The target is a Knr4/Smi1-like domain-containing protein from Gammaproteobacteria.

Target sequence, possibly a single domain of the protein: MDIKLKVKELIAEGYVEGELQVDPLWYIIWEPEEIEQFNSEYQFSKYAPEFIGFGESGSNELLAVNDKGEVFTIPAIGMESQYAEKIASSIDELKQYMEKTI

Starting nanobody, numbered sequentially along its chain: QVQLVESGGGLVQAGGSLRLSCAVSGRSFVINTIGWFRQAPGKEREFVAGINEDDGSTYVADSAKGRFTISRDNAKNSVYLQMDSLKPEDTALYYCAALRFVYNVDGRLIPRPYYWGQGTQVTVSS

Here is the predicted structure of the unmutated complex.
């Protein structure tokens, strides 16, 4: 999965931050240049190595994908893979729940 | 979305002063703070100062203590960084940022930026 390309496409289509029609009810998409930095800072490789983070909710929930391209929420504080909850089967499906940034 | 435009950078002698300005426009539901970061050559970008847009609380990094003051003019939608007693070590590219303070995994309050300006250069000659 080329997550940097996917987030670049989302941002270009007008999905930067906005309402999300499923929990956590808000989304913020990270810039492609921030992906490696934020994954390191949240320590995904240590606490949830199956996942790559690509966004957040403005609360304790982060947005992440697995190697199948499925989309999950996962807690930033207290992160463990077992706490991930699937919210979409792909970023394309997630987009159906995302309102464009006003 | 939030747009941030910095101005006021330049060349100044050590011991001098500069005032940076950040014009803020647009909206975001996730930010609550406008602040300044800086990046010196070969170093990571570091937080300098921030001002909470709701209550006016200010945050100043230890490296800027007593020398830099952050303020806000709501009528002009602008945030200012007054830099006094400048040192060559203050030489850096200064970025305005729209951010939220969040708790990290260790429970410390840290700045989390969401939007960045293009930066303005500050050069302090010895």
């Amino acid at each position: 999965m080329d997550i940097k390309l996917k987030v670049k496409e989302l941002i270009a289509e007008g999905y930067v931050e906005g309402e999300l029609q499923v929990d956590p009810l808000w989304y913020i998409i990270w810039e492609p240049e921030e992906i490696e930095q934020f994954n390191s800072e949240y320590q995904f490789s240590k606490y949830a190595p199956e996942f790559i983070g690509f966004g957040e909710s403005g609360s304790n929930e982060l947005l992440a994908v697995n190697d199948k391209g499925e989309v999950f929420t996962i807690p930033a504080i207290g992160m463990e893979s077992q706490y991930a909850e699937k919210i979409a089967s792909s970023i394309d499906e997630l987009k159906q729940y995302m309102e464009k940034t006003i | 979305q939030v747009q941030l435009v910095e101005s006021g950078g330049g060349l100044v002698q050590a011991g001098g002063s500069l005032r940076l300005s950040c014009a803020v426009s647009g909206r975001s539901f996730v930010i609550n703070t406008i602040g300044w970061f800086r990046q010196a050559p070969g170093k990571e970008r570091e937080f300098v100062a921030g001002i909470n847009e709701d209550d006016g609380s200010t945050y100043v990094a230890d490296s800027a203590k007593g020398r830099f003051t952050i303020s806000r003019d709501n009528a002009k939608n602008s945030v200012y960084l007054q830099m006094d007693s400048l040192k060559p070590e203050d030489t850096a590219l200064y970025y305005c940022a729209a951010l939220r303070f969040v708790y990290n995994v260790d429970g410390r309050l840290i700045p989390r930026p969401y939007y960045w300006g293009q930066g303005t250069q500050v050069t302090v000659s010895s």

Every structure and effect here is computed, by comparing predicted interfaces, and none is measured.

The starting nanobody is our first template, and it has no reliably modelled pose, so there are no contacts to go on. F29L in CDR1, with R112K and Y114W in CDR3: keep or toss, for predicted binding?

Result: Toss; predicted binding worsens. These conservative substitutions still give no dependable pose, so contacts cannot explain the drop.

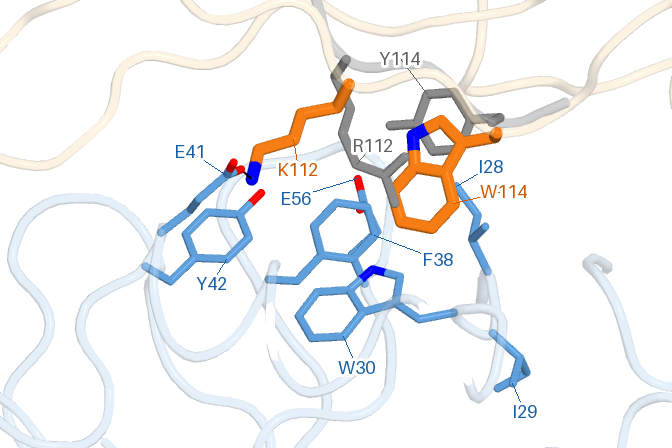
Y114W and R112K near target I28, F38 and E56, with old side chains gray, new ones orange and target residues blue. Each close-up shows one of several predicted models, with close polar atoms joined by dashes; the text goes by what most predictions agree on, which may be fewer bonds.

Binder Y114 likewise has no known partner. Is predicted binding worse or better with Y114K alone?

Result: Much better, and this becomes the template. A credible pose appears, in which K114 lies against target I28, hydrogen bonds to the backbone of target I29 and forms a salt bridge with target E31. Lysine probably suits the site because its long stem can cover a hydrophobic residue while its positive tip reaches polar partners.

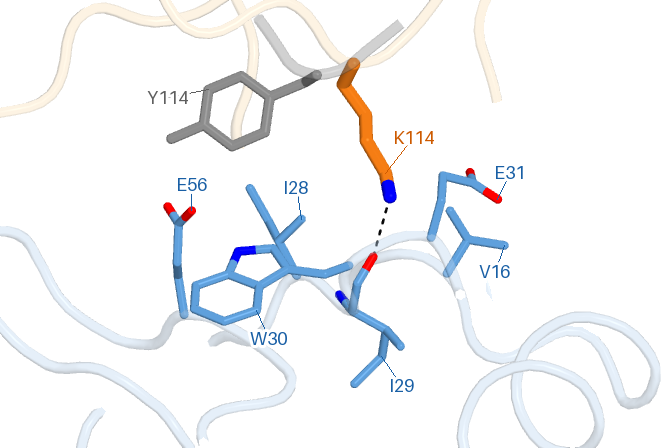
Y114K beside target I28, I29 and E31.

Binder R112 now rests on target F38 and makes a salt bridge with target E56. For modelled binding, is the R112V variant an upgrade or a downgrade?

Result: A large downgrade. The pose becomes uncertain. Valine is short and nonpolar, so it presumably cannot replace the link to the glutamate.

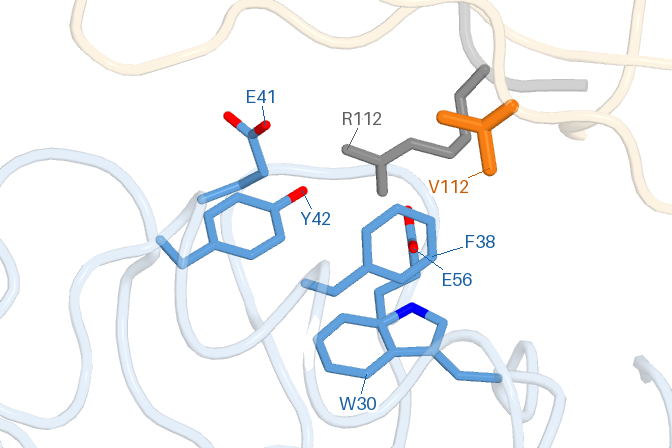
R112V near target F38 and E56.

Binder F29 touches target G18, E19 and W26, and its backbone hydrogen bonds to target E17. R112 still holds target F38 and E56. F29P with R112P: keep or toss, going by the prediction?

Result: Toss; predicted binding falls sharply, with no trustworthy pose. Proline restricts a loop and lacks a backbone NH, so either substitution could be responsible.

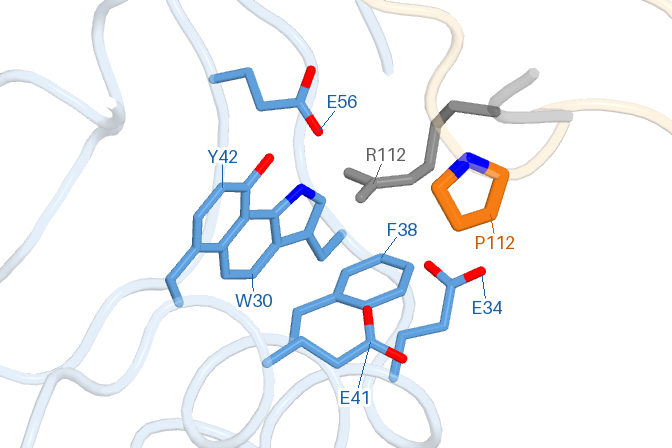
R112P, laid onto the template's pose, near target F38 and E56.

Next to F29 and its patch around target W26, binder V30 contacts target E17, W26 and I28, while binder Y115 in CDR3 leans on target E17. Is computed binding worse or better with F29S, V30A and Y115L?

Result: Much worse. The nanobody no longer finds a clear position. Shrinking all three side chains probably removes too much contact with this strand region of the target, though we cannot divide the blame.

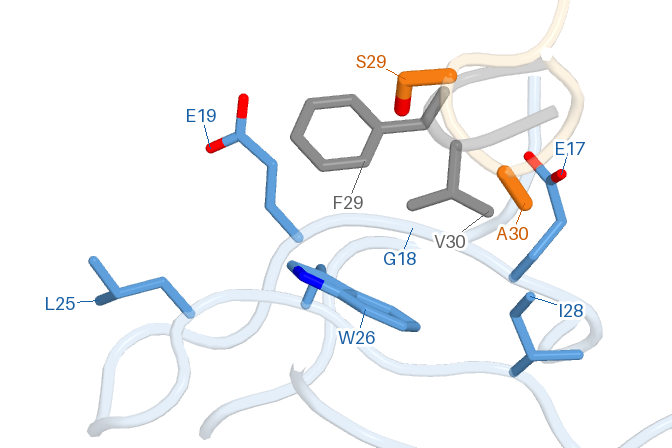
F29S and V30A, laid onto the template's pose, near target E17, W26 and I28.

Binder I31 in CDR1 grazes target E17, F101 in CDR3 has no consistent partner, and K114 engages target I28, I29 and E31. Is the I31A, F101L, K114Y variant a predicted upgrade or downgrade?

Result: A large downgrade, without a reliable pose. Losing the lysine is the likeliest cause, since introducing it alone produced the pose, but the other two substitutions may contribute.

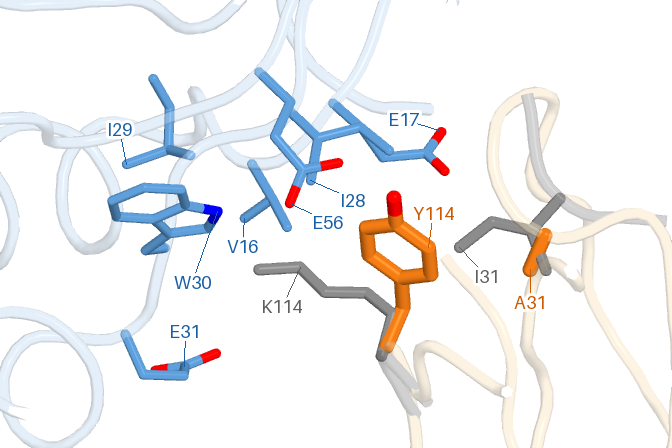
K114Y and I31A, laid onto the template's pose, near target E17, I28 and E31.

In CDR3, I110 makes no lasting contact, while R112 spans target F38 and E56. I110Y with R112H: keep or toss, for expected binding?

Result: Keep; predicted binding improves, and both enter the template. Y110 lies on target E41. H112 nestles against target F38 and Y42 and hydrogen bonds to target E41 and E56. Histidine, a ring with polar nitrogens, plausibly fits this mix of aromatic and acidic residues, although its effect is not separated from the tyrosine's.

Elsewhere, binder N104 gains a hydrogen bond to the target E41 backbone, and binder K114 and Y115 reach target V16. Binder F29 lets go of target E17 and E19, and binder R100 leaves target I28.

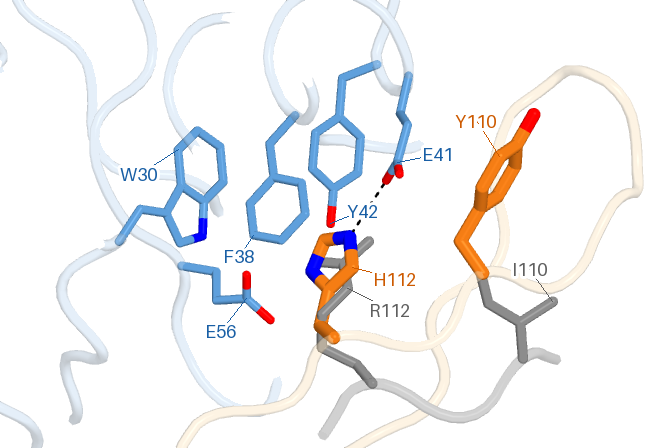
R112H and I110Y among target F38, E41, Y42 and E56.

Binder F29 now sits against target W26 only. Is modelled binding worse or better with F29S alone?

Result: Worse. Serine hardly reaches the tryptophan, so the lost packing between two aromatic side chains is the likely cost.

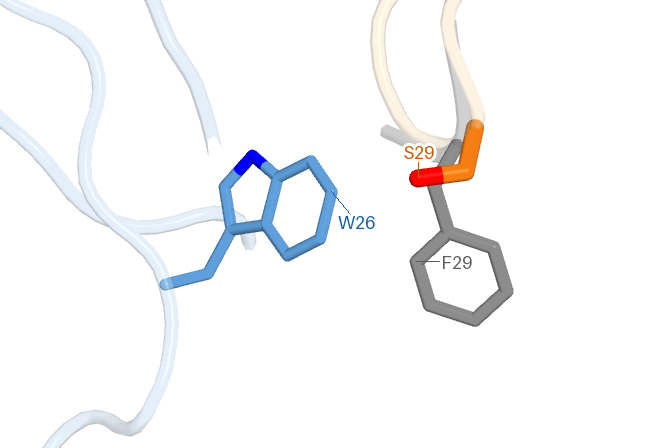
F29S beside target W26.

Binder N104 in CDR3 hydrogen bonds to the backbone of target E41. For predicted binding, is N104D an upgrade or a downgrade?

Result: A large downgrade. D104 loses that bond and only brushes target I77. Binder Y110 loses its contact with target E41, H112 its hydrogen bond to the same residue, and K114 its contact with target V16. New contacts from binder F29 and Y103 do not compensate. Aspartate's side chain cannot donate a hydrogen bond as asparagine's can, which may matter in this template.

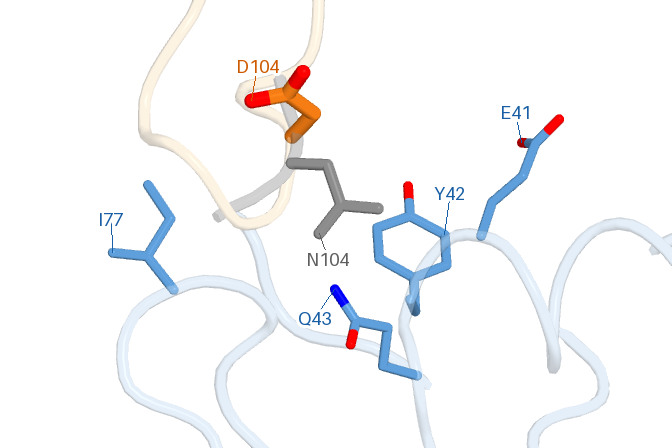
N104D near target E41, Y42 and I77.

Binder R100 in CDR3 forms a salt bridge with target E56 and touches target G58. H112 contacts target F38, E41, Y42 and E56. R100F with H112D: keep or toss, as modelled?

Result: Toss; predicted binding worsens greatly and no convincing pose remains. Together the substitutions remove a positive charge and add a negative one near target glutamates, which probably makes the surfaces a poor match.

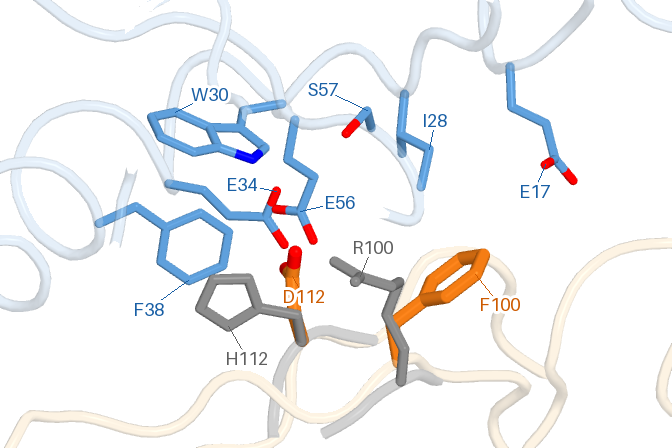
R100F and H112D, laid onto the template's pose, near target F38 and E56.

Binder N52 in CDR2 has no regular contact with the target. Is computed binding worse or better with N52D?

Result: Neither; about unchanged, and the template stays. D52 also makes no regular contact, so its charge is probably too remote to matter.

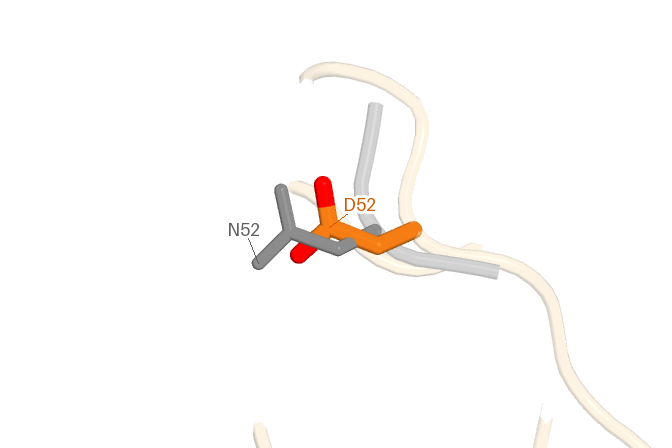
N52D, with no target residue close enough to be drawn.

In CDR3, V102 lightly touches target Y42 and E56, and Y110 rests on target E41. Is the V102R, Y110G variant an upgrade or a downgrade in predicted binding?

Result: A large downgrade. R102 reaches target F38 and Y42, and binder L109 moves against target E41 and Y42. But G110 holds nothing, H112 loses target Y42, and K114 and Y115 lose target V16. The arginine may crowd the histidine, or the glycine may loosen the loop. Either way, new contacts can come at the expense of existing ones.

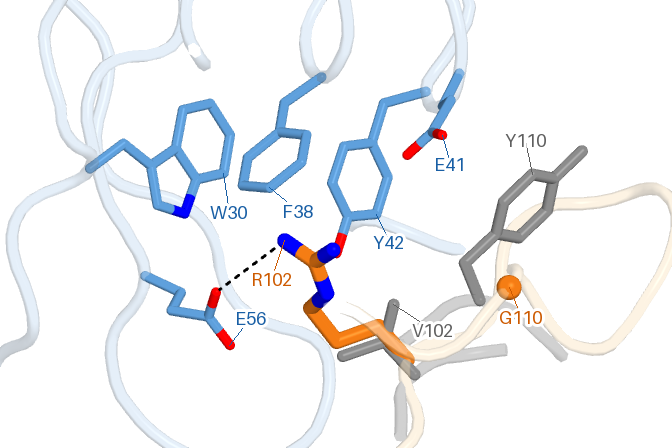
V102R and Y110G near target F38, E41 and Y42.

Binder F29 contacts target W26. In CDR3, V105 lies against target Y47 and I77, and R108 has no stable partner. F29S, V105Q and R108T: keep or toss, for computed binding?

Result: Keep; predicted binding improves, and all three join the template. Q105 stays on target Y47 and adds a hydrogen bond to the target G78 backbone. Binder V102 settles on target Y42, and binder D106 hydrogen bonds to target Q43. S29 scarcely meets target W26, and T108 remains free.

Since F29S alone was unfavorable, the gain probably comes from the CDR3 pair. Glutamine, able both to pack and to hydrogen bond, is the natural candidate, but it is not tested alone.

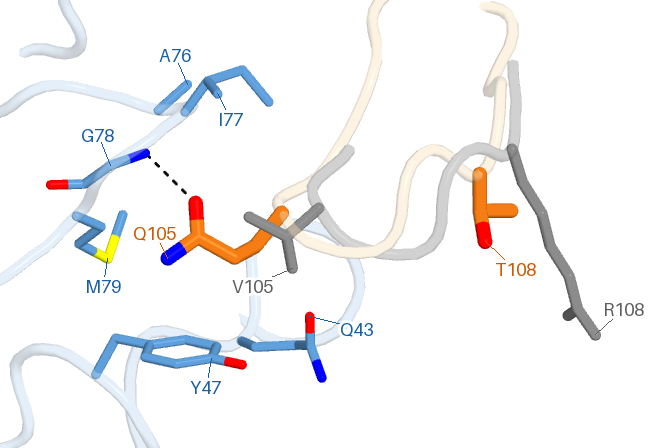
V105Q and R108T near target Q43, Y47, I77 and G78.

Binder S28 in CDR1 hydrogen bonds to target E17. N104 bonds to the target E41 backbone and touches target Y42, while Y115 lies on target V16 and E17 and hydrogen bonds to the latter. Is expected binding worse or better with S28H, N104I and Y115W?

Result: Much worse. H28 has no settled contact, I104 keeps only target Y42, and W115 rests on target V16 and T101. Binder Q1 loses target T101, and binder D106 loses target Q43. Each substitution gives up a hydrogen bond, and the combined loss is a plausible explanation.

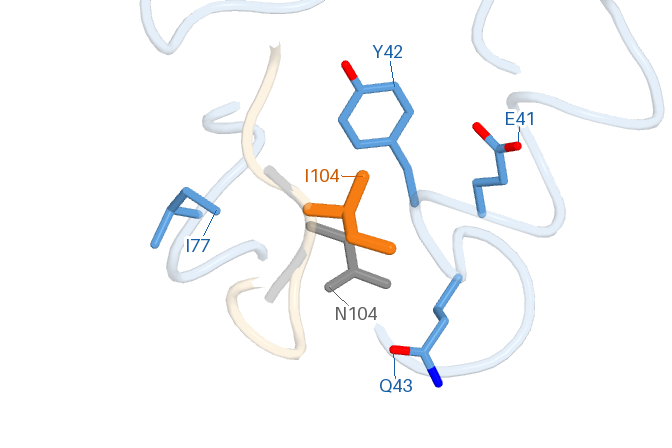
N104I near target E41, Y42 and Q43.

In the current template, binder N104 has both its bond to the target E41 backbone and its contact with target Y42. Is N104D a predicted upgrade or downgrade here?

Result: Neither; a sideways move, and the template keeps asparagine. D104 only skims target E41, Q43 and I77. The bond disappears as before, so its loss cannot fully explain the earlier drop. Perhaps the added hydrogen bonds from binder Q105 and D106 now steady the loop.

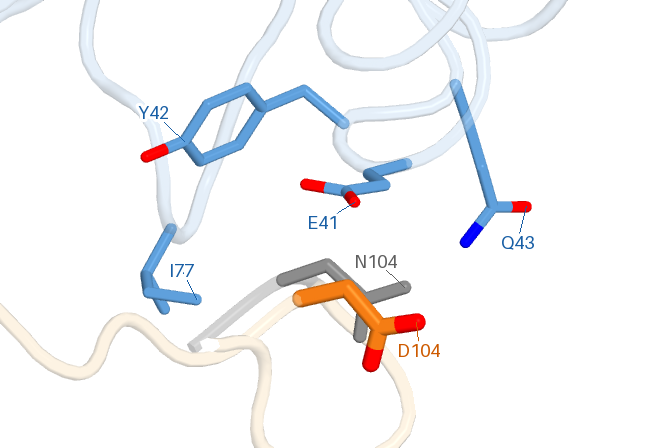
N104D beside target E41, Q43 and I77.

Binder R100 pairs with target E56 and touches target G58, Y103 in CDR3 brushes target Y42 and I77, and K114 engages target V16, I28, I29 and E31. R100G, Y103W and K114V: keep or toss, on the prediction?

Result: Toss; modelled binding drops steeply and the pose is in doubt. Two salt bridges are removed at once. The lysine is again a strong suspect, though not an isolated one.

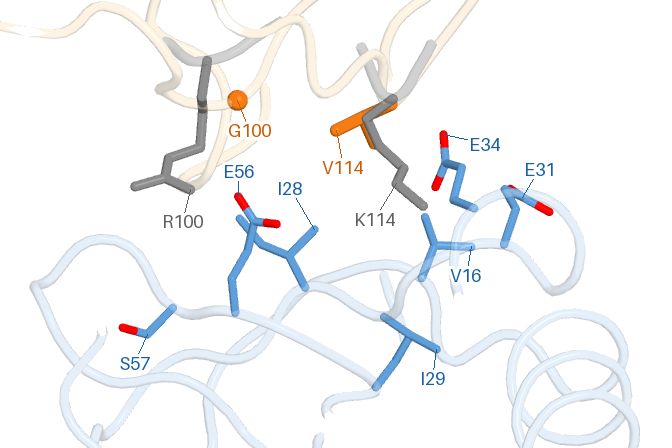
K114V and R100G, laid onto the template's pose, near target I28, E31 and E56.

Take binder R100, at target E56 and G58, and Y103, lightly on target Y42 and I77, along with Y115, which holds target V16 and E17. Is predicted binding worse or better with R100F, Y103P and Y115R?

Result: Much worse, with no dependable pose. A bulky ring beside the glutamate, a proline in the loop or the loss of the Y115 contacts could each be the cause.

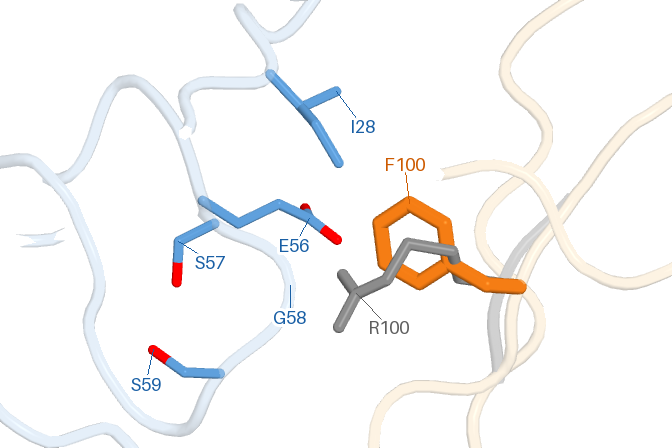
R100F, laid onto the template's pose, near target E56 and G58.

Binder R100 and Y103 have those same contacts, and binder D106 hydrogen bonds to target Q43. For computed binding, is the R100I, Y103T, D106P variant an upgrade or a downgrade?

Result: Neither; about level, so the template stands. I100 and binder H112 pack against target E56, and T103 against target I77. P106 has no partner, and binder Q105 loses target Y47 and G78. New packing may offset the lost bonds. The R100 salt bridge is thus dispensable here, which cautions against blaming it alone for earlier losses.

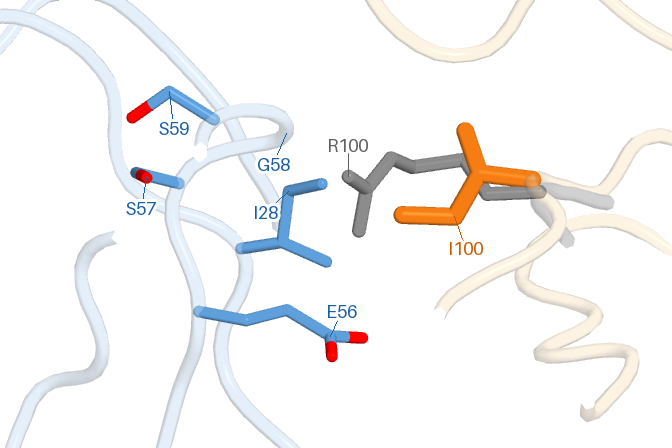
R100I beside target E56 and G58.

The best design overall carries F29S, V105Q, R108T, I110Y, R112H and Y114K. It has a confidently modelled interface and far better predicted binding than the start.

Final sequence: QVQLVESGGGLVQAGGSLRLSCAVSGRSSVINTIGWFRQAPGKEREFVAGINEDDGSTYVADSAKGRFTISRDNAKNSVYLQMDSLKPEDTALYYCAALRFVYNQDGTLYPHPKYWGQGTQVTVSS

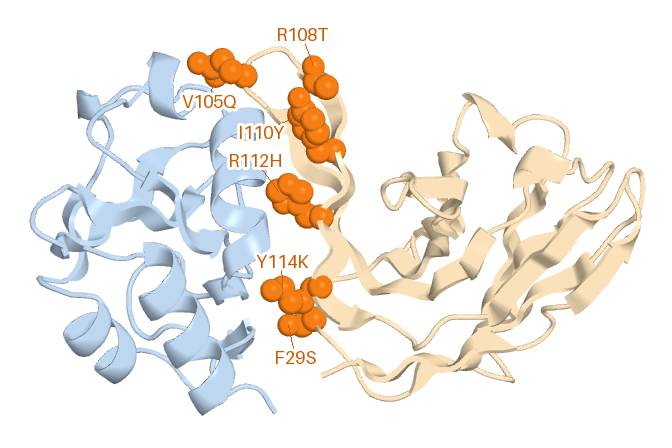
The whole final complex, with the target pale blue, the binder pale orange and side chains that differ from the start as orange spheres.

So what does this target want? The predictions favor an interface carried by CDR3, with side chains that both pack and make polar bonds. The clearest case is lysine at binder 114, reaching target I28, I29 and E31. Binder 112 favors a side chain that can lie on target F38 and bond to target E56, with histidine, alongside tyrosine at 110, doing best of those tried.

With less direct evidence, the predictions favor amides at binder 104 and 105 for the target backbone at E41 and G78. The binder's S28 and Y115 supply hydroxyls for target E17, and its V30 and I31 cover target I28. Binder 52 tolerates aspartate, and 100, 103 and 106 can change together.

The predictions argue against removing the lysine at 114, putting valine at 112, or shedding several hydrogen bonds at once. Proline or aspartate at 112 and glycine at 110 appear only in unfavorable combinations. Serine at 29 is costly alone, and aspartate at 104 is costly in one template and neutral in another, so each substitution needs judging in the design that will carry it.